# Nanobody variants against a tetratricopeptide repeat protein

The target is a tetratricopeptide repeat protein from Planctomycetota, and the binder is a nanobody; each chain is numbered sequentially.

Target sequence: MRGDLQWHKTELAAREANGRGDRELAIQLMAQAVTEARDPSLPWHELQSALAGSALFHEHVTFDFALAMAHYRESHEILSSNIGADARESVSFAECMAECAAKLLDDSD

Starting binder sequence, the first reference: QVQLQESGGGLVQAGGSLRVSCAASGRRSIRGPIAWFRQAPGKEREFLAAMMFFGHAYYGDSVRGRFTISRDYAKNSVDLQLDGLRPEDTAVYYCAASSSWGNFLSEESYDYWGQGTQVTVSS

All structures and effects described here are computed, and no experiment has yet tested any of them.

## CDR1 and CDR2: positions 28, 52 and 58

The first variant combines Arg28 to Asn in CDR1 with Met52 to Gln and Tyr58 to Gln in CDR2. In the reference, Arg28 has no steady contact and Met52 only grazes the target's Arg15. Tyr58 does more, packing on the target's His8 and hydrogen-bonding to its Glu11. The swaps are predicted to leave the binder's hold on the target about as it was, so the reference stays. Gln58 keeps only a slight touch on Glu11, while the binder's unchanged Ile30 now packs on the target's His60. That new contact may offset the loss at position 58.

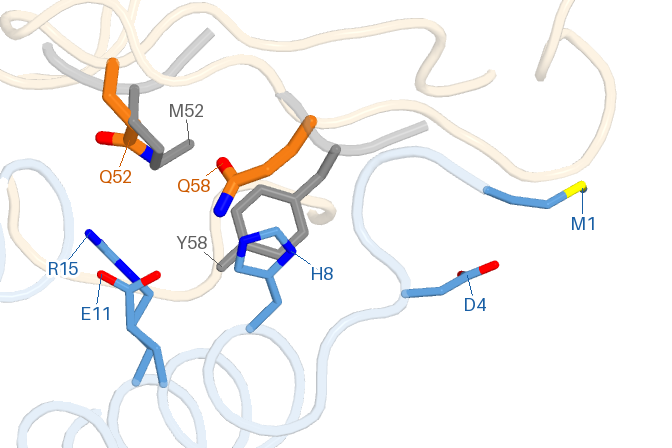
Tyr58 to Gln and Met52 to Gln near target residues His8, Glu11 and Arg15, with the old side chains in gray, the new ones in orange and the target's residues in blue. Dashes in these pictures mark polar contacts in a single prediction; a bond that most other predictions lack is treated as absent in the text.

## CDR1 and CDR3: positions 33 and 101

The next variant carries Pro33 to Asp in CDR1 and Trp101 to Phe in CDR3. Pro33 has no steady contact. Trp101 packs broadly on the target, including Arg15, Met30, Leu56, Phe57 and Val61, and its side chain hydrogen-bonds to the backbone of Gly53. Binding after the two swaps is predicted to be better than that of the reference, and both are carried forward. Asp33 forms a salt bridge with the target's Arg15, a natural pairing of opposite charges. Phe101 keeps a smaller set of packing contacts, on Arg15, Met30, Gly53 and Phe57, and its backbone hydrogen-bonds to Asn18. The separate shares of the two swaps are unknown.

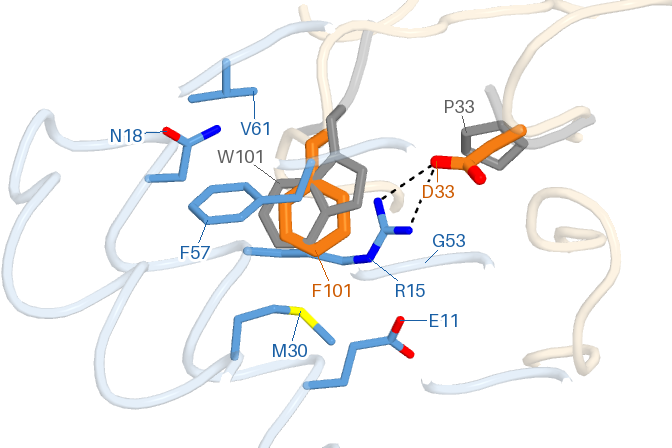
Trp101 to Phe and Pro33 to Asp beside target residues Arg15, Asn18, Met30, Gly53 and Phe57.

The same two positions change again: Asp33 to Tyr and Phe101 to Asn. At stake are the salt bridge to the target's Arg15 and the aromatic packing around Met30 and Phe57. This variant is expected to lose a great deal of affinity for the target, and the reference stands. The model finds no dependable placement for the binder, so there are no new contacts to read. A likely reason is that Tyr lacks the negative charge that pairs with Arg15, while Asn is too small and polar to replace the Phe ring.

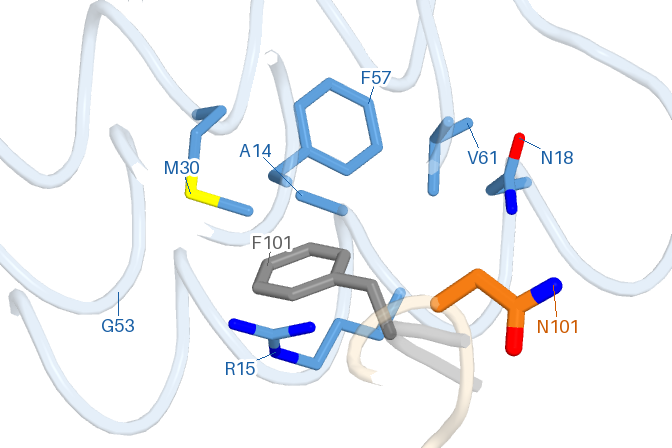
Phe101 to Asn beside target residues Arg15, Asn18, Met30, Gly53 and Phe57.

Three swaps come next: Ser29 to Pro and Arg31 to Ile in CDR1, with Ser99 to Asn in CDR3. Ser29 lightly touches the target's Ser92 and Glu95, and Ser99 packs on His60. Arg31 is far busier, with salt bridges to the target's Glu59 and Glu99, a hydrogen bond to Tyr72 and another to the backbone of Cys96. The predicted hold on the target is much looser than the reference's, which is kept. The modelled complex loses its definite arrangement. Ile carries no charge and cannot form either salt bridge, which probably contributes, though the other two swaps may matter too.

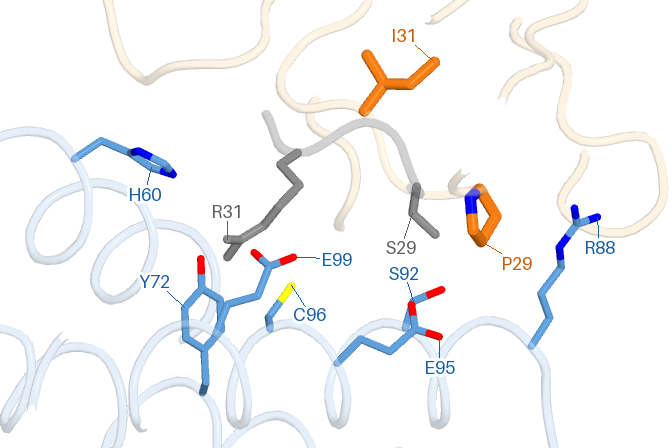
Arg31 to Ile and Ser29 to Pro near target residues His60, Tyr72, Glu95, Cys96 and Glu99.

Another variant joins Asp33 to Lys, Phe54 to Ser in CDR2 and Phe101 to Ser. Besides the contacts already described for Asp33 and Phe101, it alters Phe54, which packs on the target's Glu89, Ser92 and Phe93 while its backbone hydrogen-bonds to Gln48. Binding is predicted to be far worse than that of the reference, which remains in place. Again no reliable pose emerges. Lys33 would set a positive charge near the target's Arg15, and the two Ser residues remove two aromatic rings; any of these could be to blame.

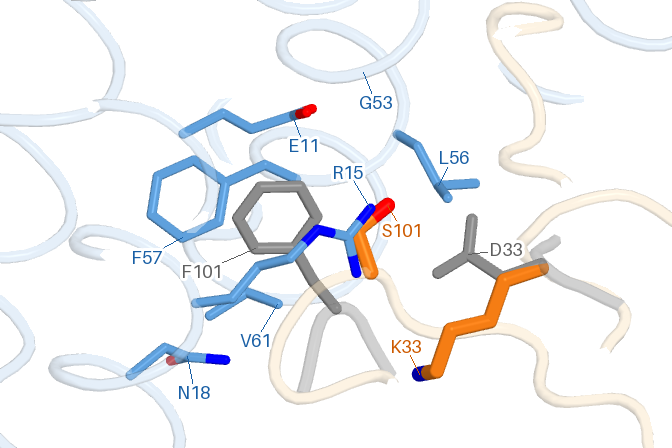
Phe101 to Ser and Asp33 to Lys, with the variant laid onto the earlier design's pose, near target residues Arg15, Asn18, Gly53, Phe57 and Val61.

## CDR2: positions 53, 54 and 57

Here the neighbouring swaps are Phe53 to Pro and Phe54 to Gly. Phe53 packs on the target's Ala52, Leu56, Tyr72 and Cys96, next to the Phe54 contacts with Glu89, Ser92 and Phe93. The variant is predicted to lose much of its affinity for the target, and neither swap is kept. Pro53 only grazes Ala52, Leu56 and nearby residues. Gly54 retains a backbone hydrogen bond, now to Ser49, but has no side chain to pack, which is a plausible part of the loss.

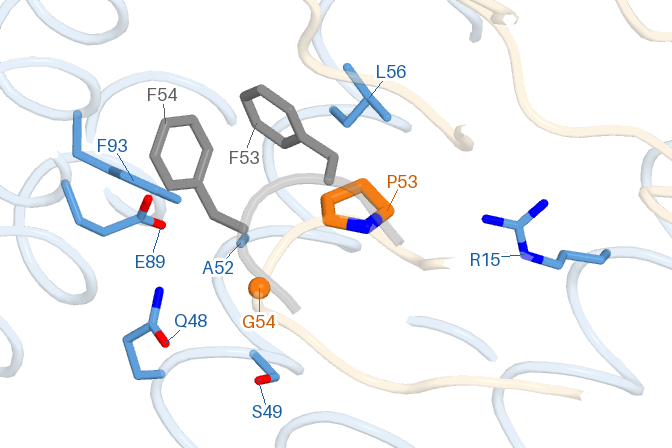
Phe54 to Gly and Phe53 to Pro near target residues Ser49, Ala52, Leu56, Glu89 and Phe93.

A milder change at position 54, Phe to Leu, comes with Ala57 to Thr, also in CDR2. Ala57 merely brushes the target's Arg2 and Gly3. The pair is predicted to leave the binder's hold looser than before, and the reference is unchanged. Leu54 still packs on the target's Phe93 but gives up Glu89, Ser92 and the backbone hydrogen bond to Gln48. Leu is greasy but smaller than Phe and has no ring, so it probably fills this site less well.

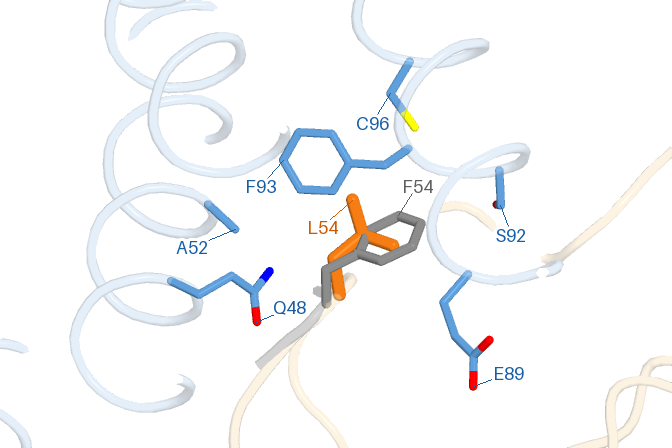
Phe54 to Leu near target residues Gln48, Glu89, Ser92 and Phe93.

The following variant has Phe53 to Tyr, Ala57 to Leu and, in CDR3, Asn103 to Leu. Phe53 has the packing role given above, while Ala57 and Asn103 make only light contacts, the latter with the target's Arg15 and Glu16. Binding is predicted to be far worse than that of the reference, so all three swaps are dropped. The model yields no trustworthy interface, and the contacts do not show which swap does the harm.

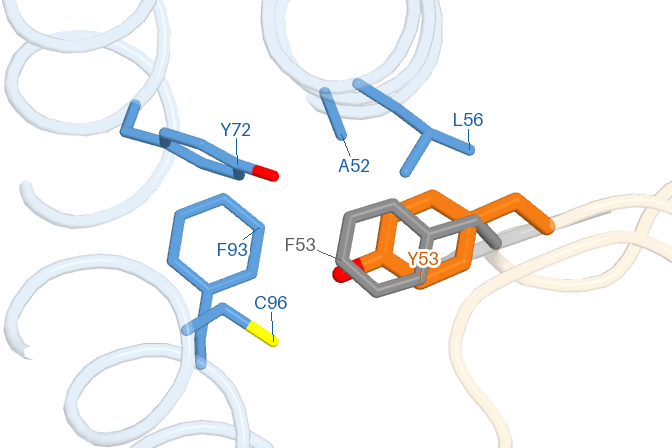
Phe53 to Tyr near target residues Ala52, Leu56, Tyr72 and Cys96.

## CDR2 and CDR3: positions 54, 101 and 104

Three aromatic residues change together: Phe54 to Val, Phe101 to Ile and Phe104 to Asp. Phe104, in CDR3, packs on the target's Leu12 and Arg15; the other two hold the contacts described earlier. The variant is expected to lose affinity heavily, and the reference is retained. No settled pose remains. Removing three rings at once plausibly costs too much packing, although the share of each is unknown.

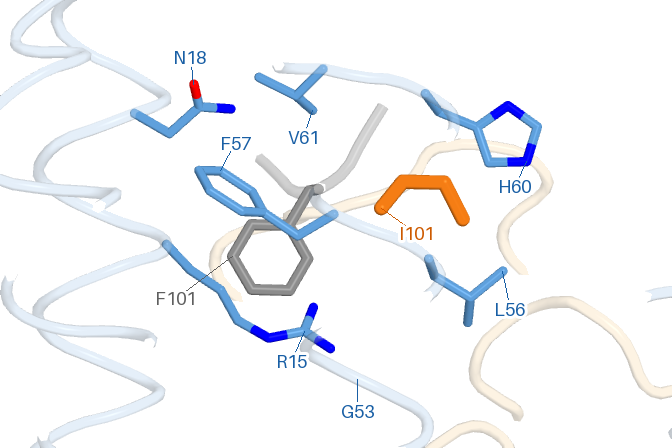
Phe101 to Ile near target residues Arg15, Asn18, Gly53, Phe57 and Val61.

Next, Ser29 to Thr is paired with Phe54 to Tyr. Ser29 touches the target only lightly, at Ser92 and Glu95, whereas Phe54 is well packed. The modelled hold becomes much looser than the reference's, and neither swap is adopted. Thr29 still touches Glu95. Tyr54, however, leaves Glu89, Ser92 and Phe93 for Glu11, Ser49, Ala52 and Gly53, and hydrogen-bonds to Glu11. The added hydroxyl probably favors this more polar partner, at the expense of the original packing.

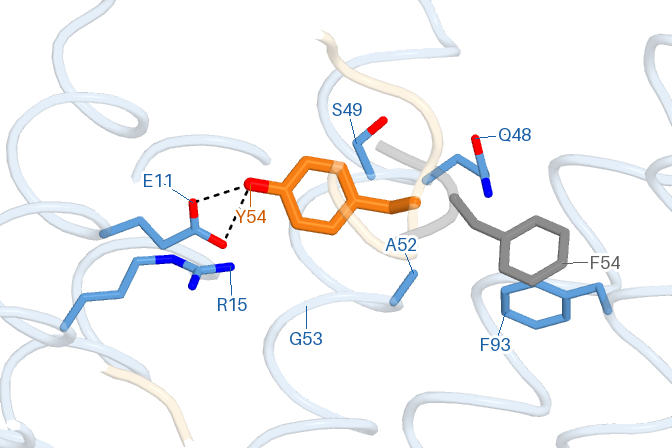
Phe54 to Tyr near target residues Glu11, Ser49, Ala52, Gly53 and Phe93.

## CDR2 and CDR3: positions 58, 103 and 109

This variant pairs Tyr58 to Ser with Asn103 to Glu. In the current reference, Tyr58 packs on the target's Gly3 and His8 and hydrogen-bonds to Glu11 and to the backbone of His8. Asn103 lightly touches Arg15 and Glu16. Binding is predicted to be far worse than that of the reference, which stays. The binder has no clear placement in the model. Ser is too small to replace Tyr's packing, but Gln58 also gave up that packing without a predicted cost, so the cause remains open.

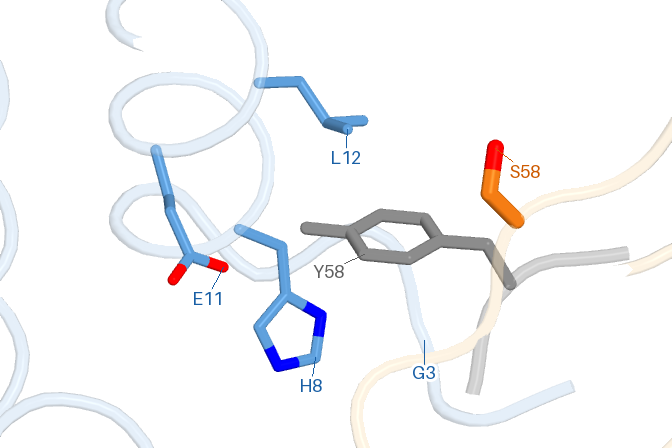
Tyr58 to Ser near target residues Gly3, His8, Glu11 and Leu12.

Position 58 then changes from Tyr to Trp, together with Ser109 to Asn near the end of CDR3. Tyr58 has the contacts just listed; Ser109 has no steady contact. The variant is predicted to gain affinity for the target, and both swaps enter the reference. Trp58 still packs on Gly3 and His8 but loses Tyr's hydrogen bonds, while Asn109 remains without steady contact. Trp's larger aromatic surface may compensate for the lost polar contacts.

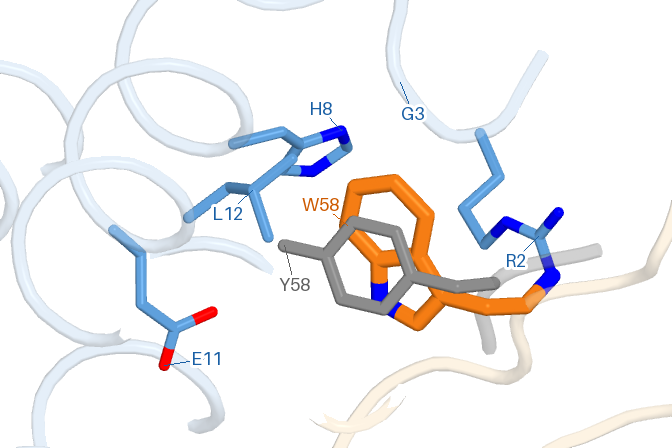
Tyr58 to Trp near target residues Gly3, His8, Glu11 and Leu12.

## CDR2 and CDR3: positions 52, 53, 100, 101 and 103

The swaps Phe53 to Leu, Ser100 to Ile and Phe101 to Val are tried together. Phe53 packs on the target's Ala52, Leu56, Tyr72 and Cys96. The backbones of Ser100 and Phe101 each hydrogen-bond to Asn18, and the Phe101 ring packs on residues including Arg15, Met30 and Phe57. The predicted hold is looser than the reference's, which is kept. Leu53 retains only Leu56, and Ile100 loses its backbone hydrogen bond. Val101 keeps its own and packs on Arg15, Leu56, Phe57 and Val61. The narrower contact at 53 and the lost bond at 100 may both contribute.

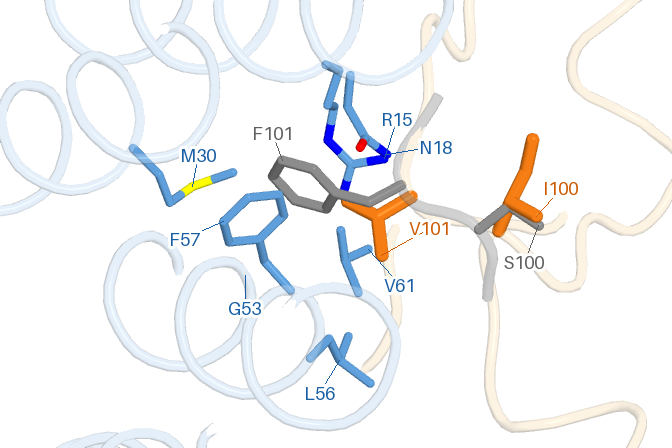
Phe101 to Val and Ser100 to Ile near target residues Arg15, Asn18, Met30, Phe57 and Val61.

Another combination is Met52 to Leu, Phe53 to Pro and Asn103 to Asp. Met52 and Asn103 make only light contacts, whereas Phe53 packs on four target residues. Binding is predicted to be better than that of the reference, and all three swaps are carried forward. Pro53 packs only on the target's Leu56, and Asp103 packs on Glu16 despite their like charges. Elsewhere, the binder's Arg64 gains a salt bridge with the target's Asp4, and both Arg31 and Phe101 now pack on Leu56. These gains may outweigh the losses, but the contacts do not isolate the helpful swap.

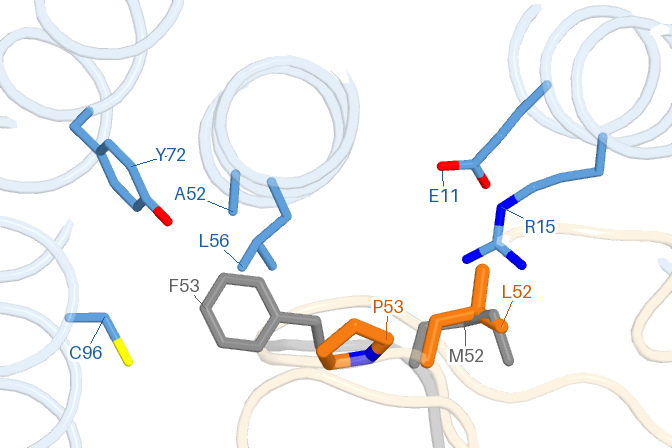
Phe53 to Pro and Met52 to Leu near target residues Glu11, Arg15, Ala52, Leu56 and Cys96.

## CDR1 and CDR2: positions 30, 55 and 57

Three lightly placed residues change here: Ile30 to Gly, Gly55 to Thr and Ala57 to Thr. Ile30 brushes the target's Ser92 and Cys96, Gly55 brushes Ser49, and Ala57 has no steady contact. The variant is predicted to lose affinity for the target, and the reference holds. Gly30 and Thr55 make no steady contact, and Thr57 only touches Arg2. Phe54 also stops packing on Glu89, and the binder's Ala74 on Arg88. These losses fit a weaker interface but do not reveal which swap causes them.

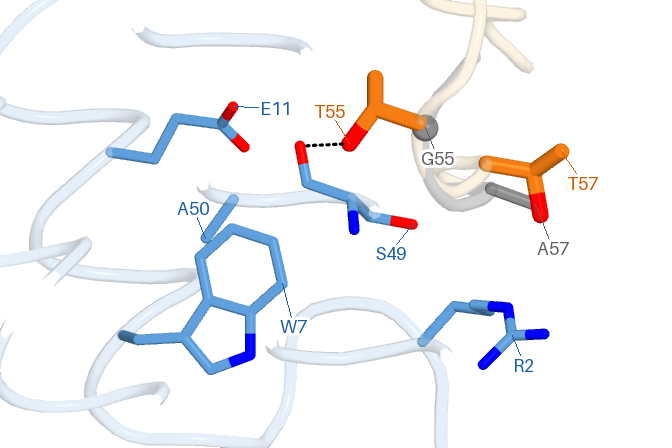
Gly55 to Thr and Ala57 to Thr near target residues Arg2, Trp7, Glu11 and Ser49.

## CDR3: positions 103 and 105

Asp103 to Ala is combined with Leu105 to Tyr. Asp103 packs on the target's Glu16, and Leu105 packs on Leu12. The modelled hold is looser than the reference's, so neither swap is taken up. Ala103 only grazes Arg15 and Glu16. Tyr105 keeps Leu12 and adds packing and a hydrogen bond to Glu16, but Phe101 loses its packing on Arg15, Trp58 on Gly3 and Arg31 on Leu56. The local gain may simply not repay those losses.

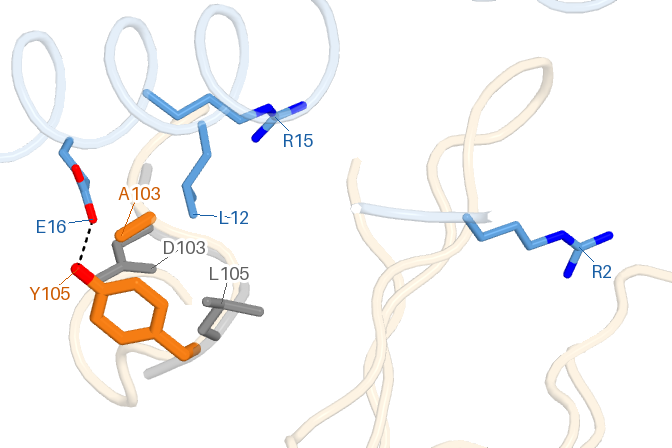
Asp103 to Ala and Leu105 to Tyr near target residues Leu12, Arg15 and Glu16.

## The complete interface

The best design is therefore the reference that includes Leu52, Pro53 and Asp103, along with the earlier Asp33, Trp58, Phe101 and Asn109. It is predicted to bind far better than the starting binder.

Best binder sequence: QVQLQESGGGLVQAGGSLRVSCAASGRRSIRGDIAWFRQAPGKEREFLAAMLPFGHAWYGDSVRGRFTISRDYAKNSVDLQLDGLRPEDTAVYYCAASSSFGDFLSEENYDYWGQGTQVTVSS

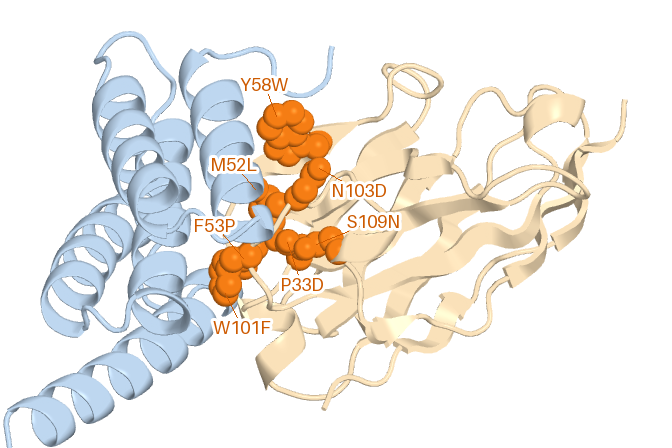
The whole final complex, with the target in pale blue, the binder in pale orange and the side chains that differ from the start shown as orange spheres.

## What this target wants from a binder

The predictions favor aromatic packing combined with well-placed charge. Position 54 calls for Phe: Ser, Gly, Leu, Val and Tyr all appear in weaker variants, though always beside other swaps. Position 101 also favors Phe, which packs around the target's Arg15 and Phe57; Asn, Ser, Ile and Val all fare worse in combination. At position 58, a broad aromatic such as Trp suits Gly3 and His8, while Ser is best avoided.

Charge matters on both sides of CDR1. Asp33 can pair with the target's Arg15, and Arg31 with Glu99; the variants that remove either charge are all predicted to be much weaker, though none isolates it.

Position 53 depends on its surroundings: Pro appears in a much weaker variant beside Gly54 and in a stronger one beside Leu52 and Asp103. Asp103 also belongs to that stronger set, but its closeness to Glu16 leaves its own value uncertain. Leu105 offers simple packing on Leu12, and the extra contacts of Tyr there bring no predicted benefit alongside Ala103. Overall, the predictions favor keeping the rings at 54 and 101 and the charges at 31 and 33, and judging a new contact by what the rest of the interface gives up for it.